Nanobody design against Killer protein

Killer protein, the target: MAIVSFKHKGLKLFYTTGSTKAIRPDHVKKLRVILTALTSATTPDMLRAPAFKMHPLKGELTGYYSIWVNGNWRVTFRFIGTDVELVDYQDYH

Starting nanobody, numbered sequentially along the chain: QVQLVESGGGLVQAGGSLRLSCAASGFTEPPYEMAWYRQAPGKEREWVAAIRLGLGVTRYADSVKGRFTISRDNAKNTVYLQMNSLKPEDTAVYYCNVKVITDSGRTEEYWGQGTQVTVSA

Co-folded model of the target and the binder:
């Protein structure tokens, strides 16, 4: 169980060092909770917290999941075995 | 060049305490985890404790919970293992382990040379 890769370099920096310089200040608290859950999860069911509004994605992103951050912002990811990979953080406007 | 320098091992009586240190340097990407493993003679190496450096989340093996504490120096890539209420069963070589996520999306792992901890009855 771990996060083994990121698409978003700023989120990777936050995960690895705690630096928030590439993170919106109003997202820091939520992203810390999300990343703590992602780095500990081995299955999608462990991420069913209501505040996450987690759901599977479709189409080109079949196999990925989305977690709500705030407003239009989402964290997306997929499982590889019991690890989490390709973690991204983006605005969906 | 990556370097991991362990220190703080030694001989101690049962019930005693030791503090191990691991200083990490030479990384091009910041590590995301530092951990301690141990290997007793004739046994497989086993995980002891870990800290996710950015998040500050700690984890412990069941055999050491409540007795050992992993922590870090905020100013350096240095972690500590405070070992209290030591038992003869804790006798082992203790290894520092560091994990990095590279830009190419691989996880790379580095090991120290180890420091001997001997707990006498």
């Amino acid at each position: 169980m771990a996060i083994v890769s990121f698409k978003h370099k700023g989120l990777k920096l936050f995960y690895t060092t705690g630096s928030t310089k590439a993170i919106r200040p109003d997202h820091v608290k939520k992203l810390r909770v999300i990343l703590t859950a992602l780095t500990s999860a081995t299955t999608p069911d462990m991420l069913r917290a209501p505040a996450f509004k987690m759901h599977p994605l479709k189409g080109e992103l079949t196999g990925y999941y989305s977690i709500w951050v705030n407003g239009n912002w989402r964290v997306t990811f997929r499982f590889i075995g019991t690890d989490v990979e390709l973690v991204d953080y983006q605005d969906y406007h | 060049q990556v370097q991991l320098v362990e220190s703080g091992g030694g001989l101690v009586q049962a019930g005693g305490s030791l503090r191990l240190s691991c200083a990490a340097s030479g990384f091009t990407e910041p590590p995301y985890e530092m951990a301690w493993y141990r290997q007793a003679p004739g046994k497989e190496r086993e995980w002891v404790a870990a800290i996710r450096l950015g998040l500050g989340v700690t984890r412990y093996a069941d055999s050491v919970k409540g007795r050992f504490t992993i922590s870090r120096d905020n100013a350096k890539n240095t972690v500590y293992l405070q070992m209290n209420s030591l038992k003869p069963e804790d006798t082992a070589v203790y290894y520092c382990n560091v994990k990095v996520i590279t830009d190419s999306g691989r996880t790379e792992e580095y090991w120290g040379q180890g420091t001997q901890v001997t707990v006498s009855a």

All structures and binding effects here are computed by a model, not measured.

The first candidate is E33→Y + S104→G + T107→S, and its predicted grip on the target loosens sharply. In the starting design, E33 in CDR1 and S104 in CDR3 have no steady partner, and T107 in CDR3 only grazes target V4. The model cannot place the variant reliably, and such sparse contacts do not explain why. The starting design remains the parent sequence.

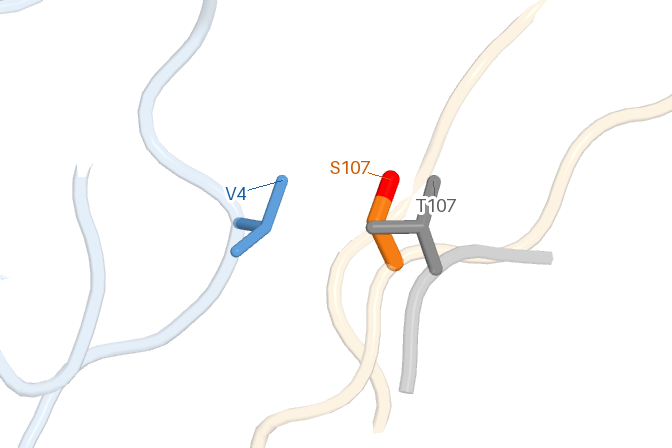
Close-up of T107→S near target V4, with the old side chain gray, the new one orange and target residues blue. The close-ups each come from a single predicted structure, whose polar contacts are dashed; the discussion ignores those that don't recur across predictions.

Swapping in K99→R, in CDR3, is predicted to leave a weaker binder. Neither lysine nor arginine makes a steady contact with the target, so the contacts offer no reason for the decline. The change is dropped.

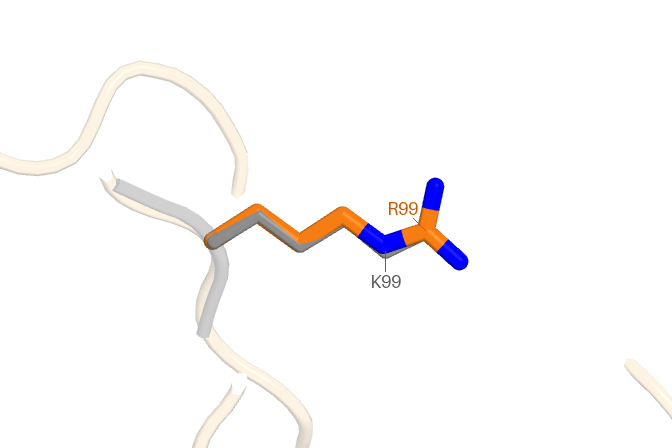
Close-up of K99→R, with no target residue near enough to be drawn.

From what the model says, E33→Y + R52→A + T107→S likely enhances binding. R52 in CDR2 gives up hydrogen bonds to target T39 and the M1 backbone, and the small alanine rests against target Y15. Y33 takes over the bond to M1 and touches target A2, while S107 lies against target V4 and hydrogen-bonds to its backbone.

The pose shifts as well. Binder Y32 gains a bond to the target I3 backbone, and binder W47 and L55 meet target M1 and F14, respectively. The binder loses the E29 salt bridge to target K12, the P30 contact with target T17 and the G54 backbone bond to target T16. Removing the long arginine may make room for tyrosine beside the target's N-terminus, which would fit the first candidate's result, but no change is isolated here. All three enter the parent sequence.

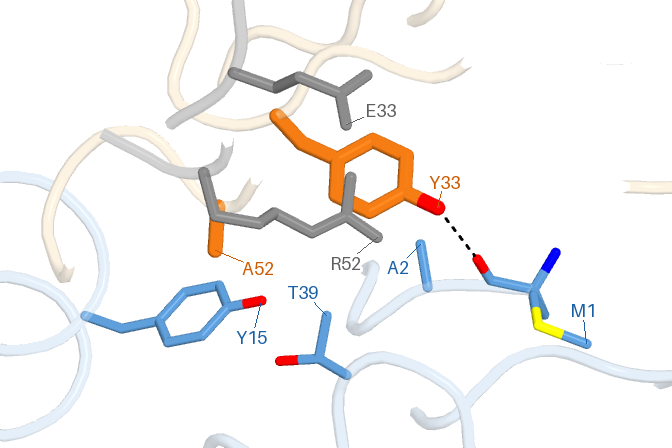
Close-up of R52→A and E33→Y with target M1, A2, Y15 and T39.

The predicted effect of K99→R, judged against this new parent sequence, is an improvement. The lysine now touches target A2, and arginine keeps that contact while adding a salt bridge to D83 on a target strand. Binder G105 loses a backbone bond to target F6, and S107 loses a bond to target V4. The shifted pose probably brings the acid within arginine's reach, which would explain why the same change fares differently here. R99 is carried forward.

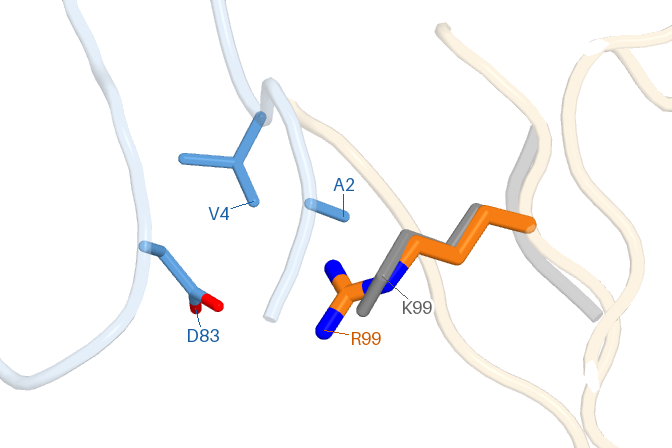
Close-up of K99→R with target A2, V4 and D83.

With G54→H in CDR2, modelled binding worsens greatly. Glycine only skims target Y15 through G18, at the end of a helix, whereas histidine presses against T17 and G18. The G105 and S107 bonds return, but binder Y33 and framework Y37 lose their bonds to the target M1 backbone, and framework W47 leaves target S40. The added bulk seems to lever the binder away from these contacts. G54 stays.

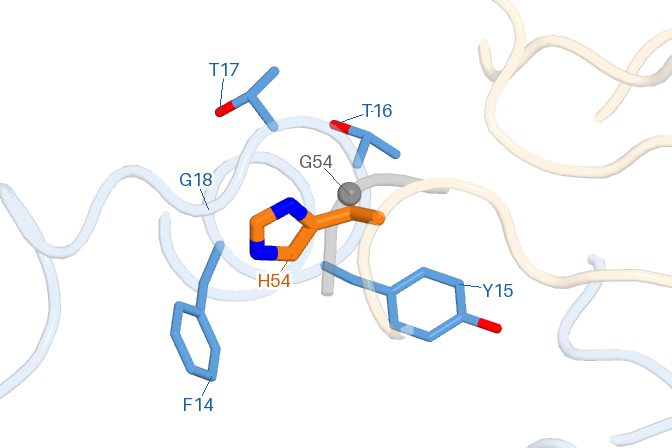
Close-up of G54→H with target F14 through G18.

The model classes S104→G, in CDR3, as affinity-enhancing. Serine has no steady partner, and glycine only brushes target K12. Elsewhere, binder Y33 gains contact with target T39 and binder I101 loses target F6. With so little direct contact, the benefit may come from glycine letting the loop settle differently. G104 joins the parent sequence.

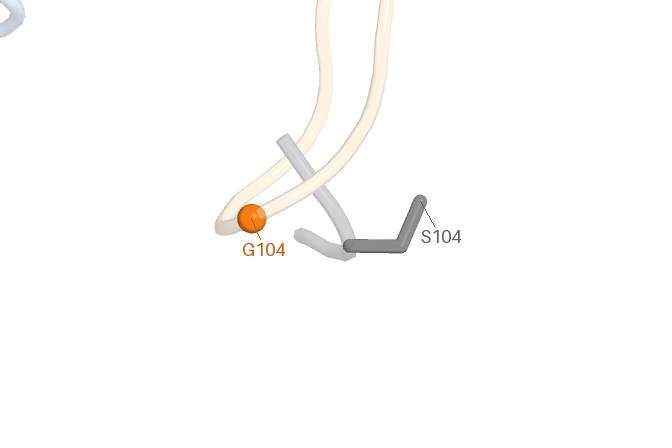
Close-up of S104→G, with no target residue near enough to be drawn.

The predicted grip of the S107→F variant is much looser. Phenylalanine still touches target V4, but the backbone-to-backbone hydrogen bond made by serine disappears, as does the bond from binder Y37 to target M1. A large ring probably holds the two backbones too far apart. S107 is retained.

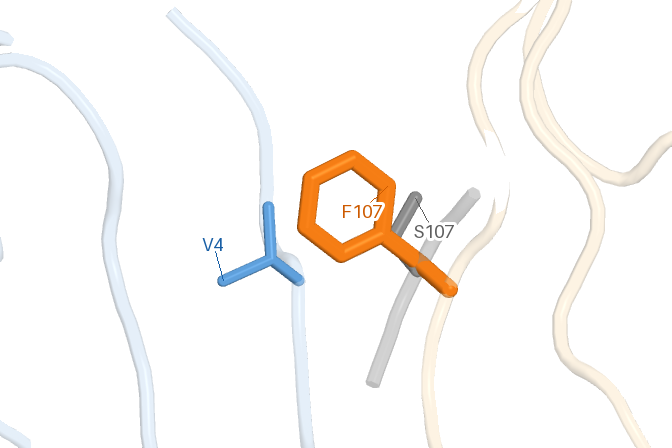
Close-up of S107→F with target V4.

Swapping in L55→H is expected to leave a far weaker binder. This CDR2 leucine nestles among target F14, Y15 and L35, and its backbone hydrogen-bonds to target R32. With histidine, the model finds no dependable pose. A polar ring is plausibly a poor match for this hydrophobic patch between helices, and the change is discarded.

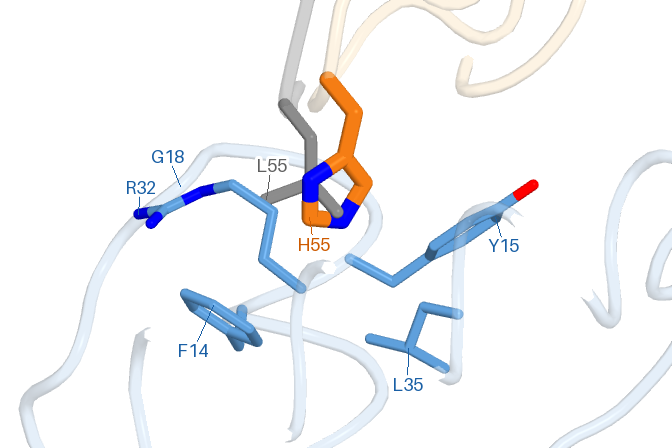
Close-up of L55→H with target F14, Y15, G18, R32 and L35.

According to the model, A52→E likely diminishes binding severely. Alanine sits against target Y15, while the glutamate variant has no reliable placement. A longer, charged side chain would probably be crowded and poorly solvated beside that aromatic ring. A52 stays.

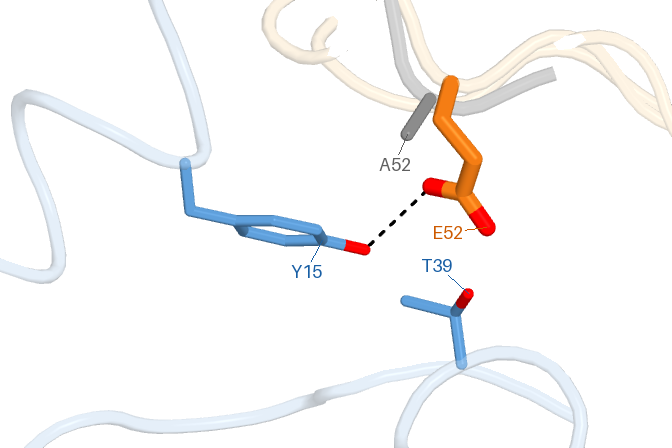
Close-up of A52→E with target Y15 and T39.

Relative to the parent sequence, Y33→T brings a reduction in predicted binding. Tyrosine hydrogen-bonds to the target M1 backbone and touches A2 and T39, whereas threonine makes no lasting contact. Both carry a hydroxyl, so reach and ring surface appear to be what count. This comparison shows that Y33 contributes in its own right, and it is kept.

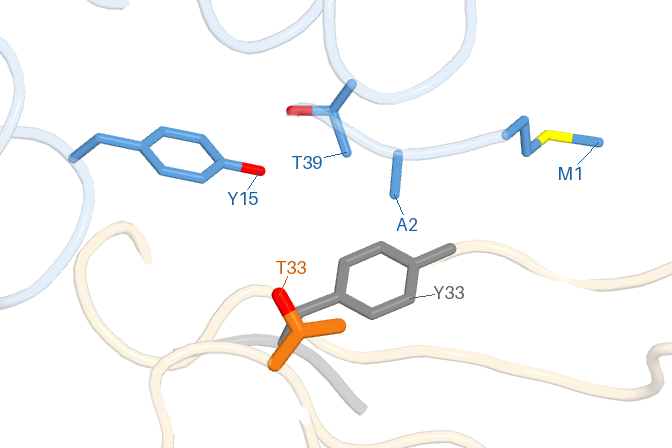
Close-up of Y33→T with target M1, A2, Y15 and T39.

For L55→F, computed binding worsens sharply. Phenylalanine still meets target F14, Y15 and L35 and also lies against target R32, but the backbone hydrogen bond to that arginine is lost. Taken with the histidine result, this suggests that the patch needs leucine's branched shape as well as its hydrophobicity. L55 remains.

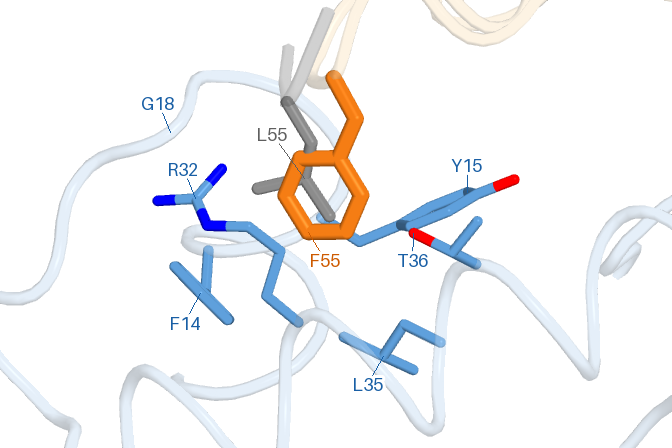
Close-up of L55→F with target F14, Y15, R32, L35 and T36.

Y32→L, in CDR1, is predicted to be strongly affinity-reducing. The tyrosine links two parts of the target, hydrogen-bonding to the I3 backbone while leaning on helical Y15 and T16. The leucine variant cannot be placed with confidence, perhaps because it has neither the hydroxyl nor the flat ring for that job. The parent sequence is unchanged.

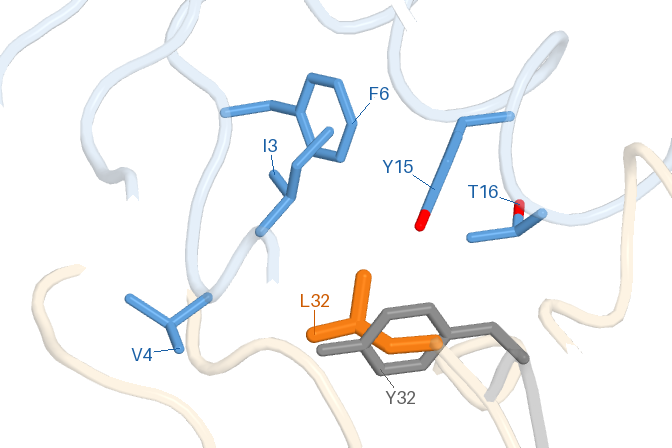
Close-up of Y32→L with target I3, V4, F6, Y15 and T16.

The modelled grip of the G54→F variant loosens, though less drastically than with histidine. The ring contacts target T16 and T17, where glycine makes only glancing contact. However, binder Y33 loses target T39, Y37 loses its bond to target M1, and W47 loses target S40. Again, a local gain seems to come at the cost of the framework contacts, and glycine stays.

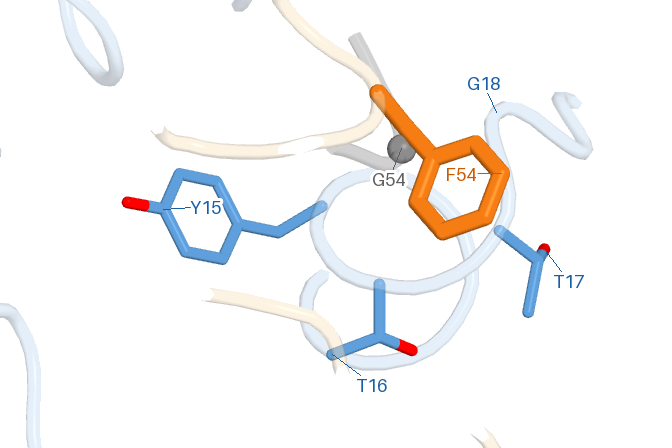
Close-up of G54→F with target Y15 through G18.

Swapping in G54→P should, by the model's prediction, leave a much weaker binder. Glycine's light touch on the target helix end gives way to no dependable pose. Proline is compact but rigid, so the three substitutions together suggest that this position needs backbone freedom as well as clearance. Proline is not adopted.

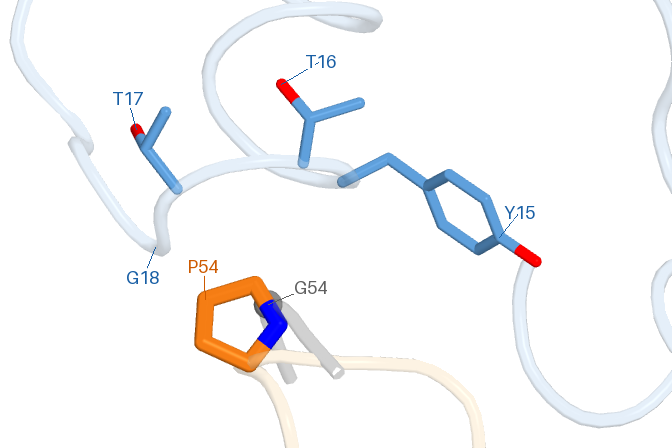
Close-up of G54→P with target Y15 through G18.

The model indicates that L55→A + R59→S + I101→N likely diminishes binding greatly. A55 keeps target F14, Y15 and the bond to R32, and adds a backbone bond to Y15, but no longer reaches L35. R59 in CDR2 lies along target T36, T39 and S40 and hydrogen-bonds to S40, whereas serine offers only a bond to the T36 backbone. I101 in CDR3 rests against target K12, while asparagine merely grazes K12 and T16.

Binder T102 also loses its backbone bond to target K12, and S107 loses its close fit against target V4. Reduced buried surface is a plausible cause, though the decline cannot be assigned to any one change. None is kept.

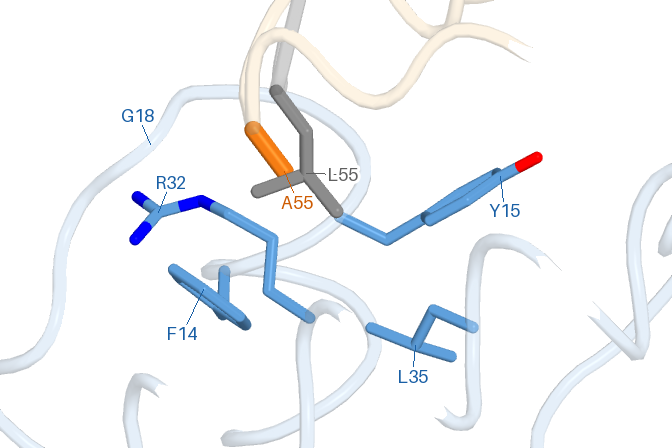
Close-up of L55→A with target F14, Y15, G18, R32 and L35.

The predicted effect of I101→H + D103→S + S107→P, all in CDR3, is a large reduction in binding. In the parent sequence, I101 touches target K12, D103 forms a salt bridge with it, and S107 pairs with the target V4 backbone. The variant has no reliable pose. Serine lacks aspartate's charge and proline lacks a backbone NH, so several anchors may fail together, but their shares cannot be separated. These changes are also dropped.

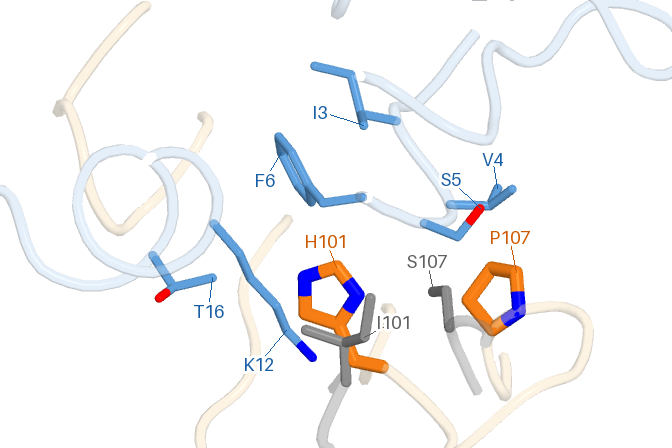
Close-up of I101→H and S107→P with target I3 through F6, K12 and T16.

The best design overall carries E33→Y + R52→A + K99→R + S104→G + T107→S. It has a confidently modelled interface and is predicted to bind far better than the start.

Final sequence: QVQLVESGGGLVQAGGSLRLSCAASGFTEPPYYMAWYRQAPGKEREWVAAIALGLGVTRYADSVKGRFTISRDNAKNTVYLQMNSLKPEDTAVYYCNVRVITDGGRSEEYWGQGTQVTVSA

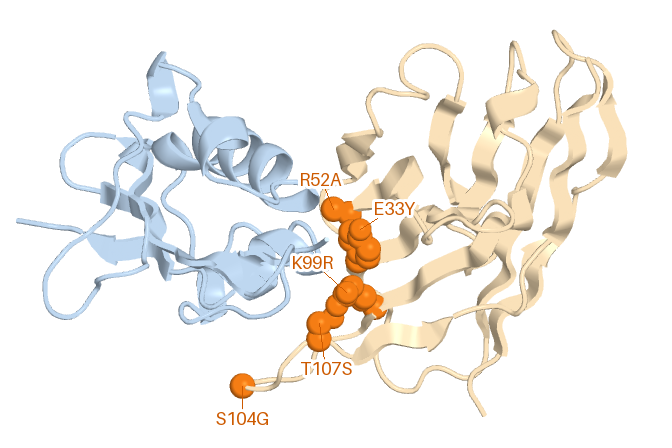
The final complex, with the target pale blue, the binder pale orange and the side chains that differ from the start as orange spheres.

The predictions favor a binder that holds the target's N-terminal backbone and the neighbouring helices together. Binder Y32 and Y33 suit this task because tyrosine combines a ring surface with a far-reaching hydroxyl, and they bond to target I3 and M1, respectively. Framework Y37 and W47 support the hold on M1, and a small serine at binder position 107 allows backbone pairing with target V4.

On the helices, the predictions favor binder L55 against target F14, Y15 and L35, with a small A52 beside Y15 and glycine at 54. Binder V57 meets target T36, and the long R59 spans target T36, T39 and S40. In CDR3, I101, T102 and D103 converge on target K12, R106 pairs with target E85, and glycine is preferred at 104. Most of these supporting residues are not tested individually. Arginine at 99 helps only in the shifted pose, and its bridge to target D83 is not seen in the final model, where it touches A2.

The changes to avoid, on these predictions, are rings at binder positions 54, 55 and 107, glutamate at 52, and shorter replacements for Y32 or Y33. New side-chain contacts tend not to pay when hydrogen bonds involving the backbone are lost in exchange.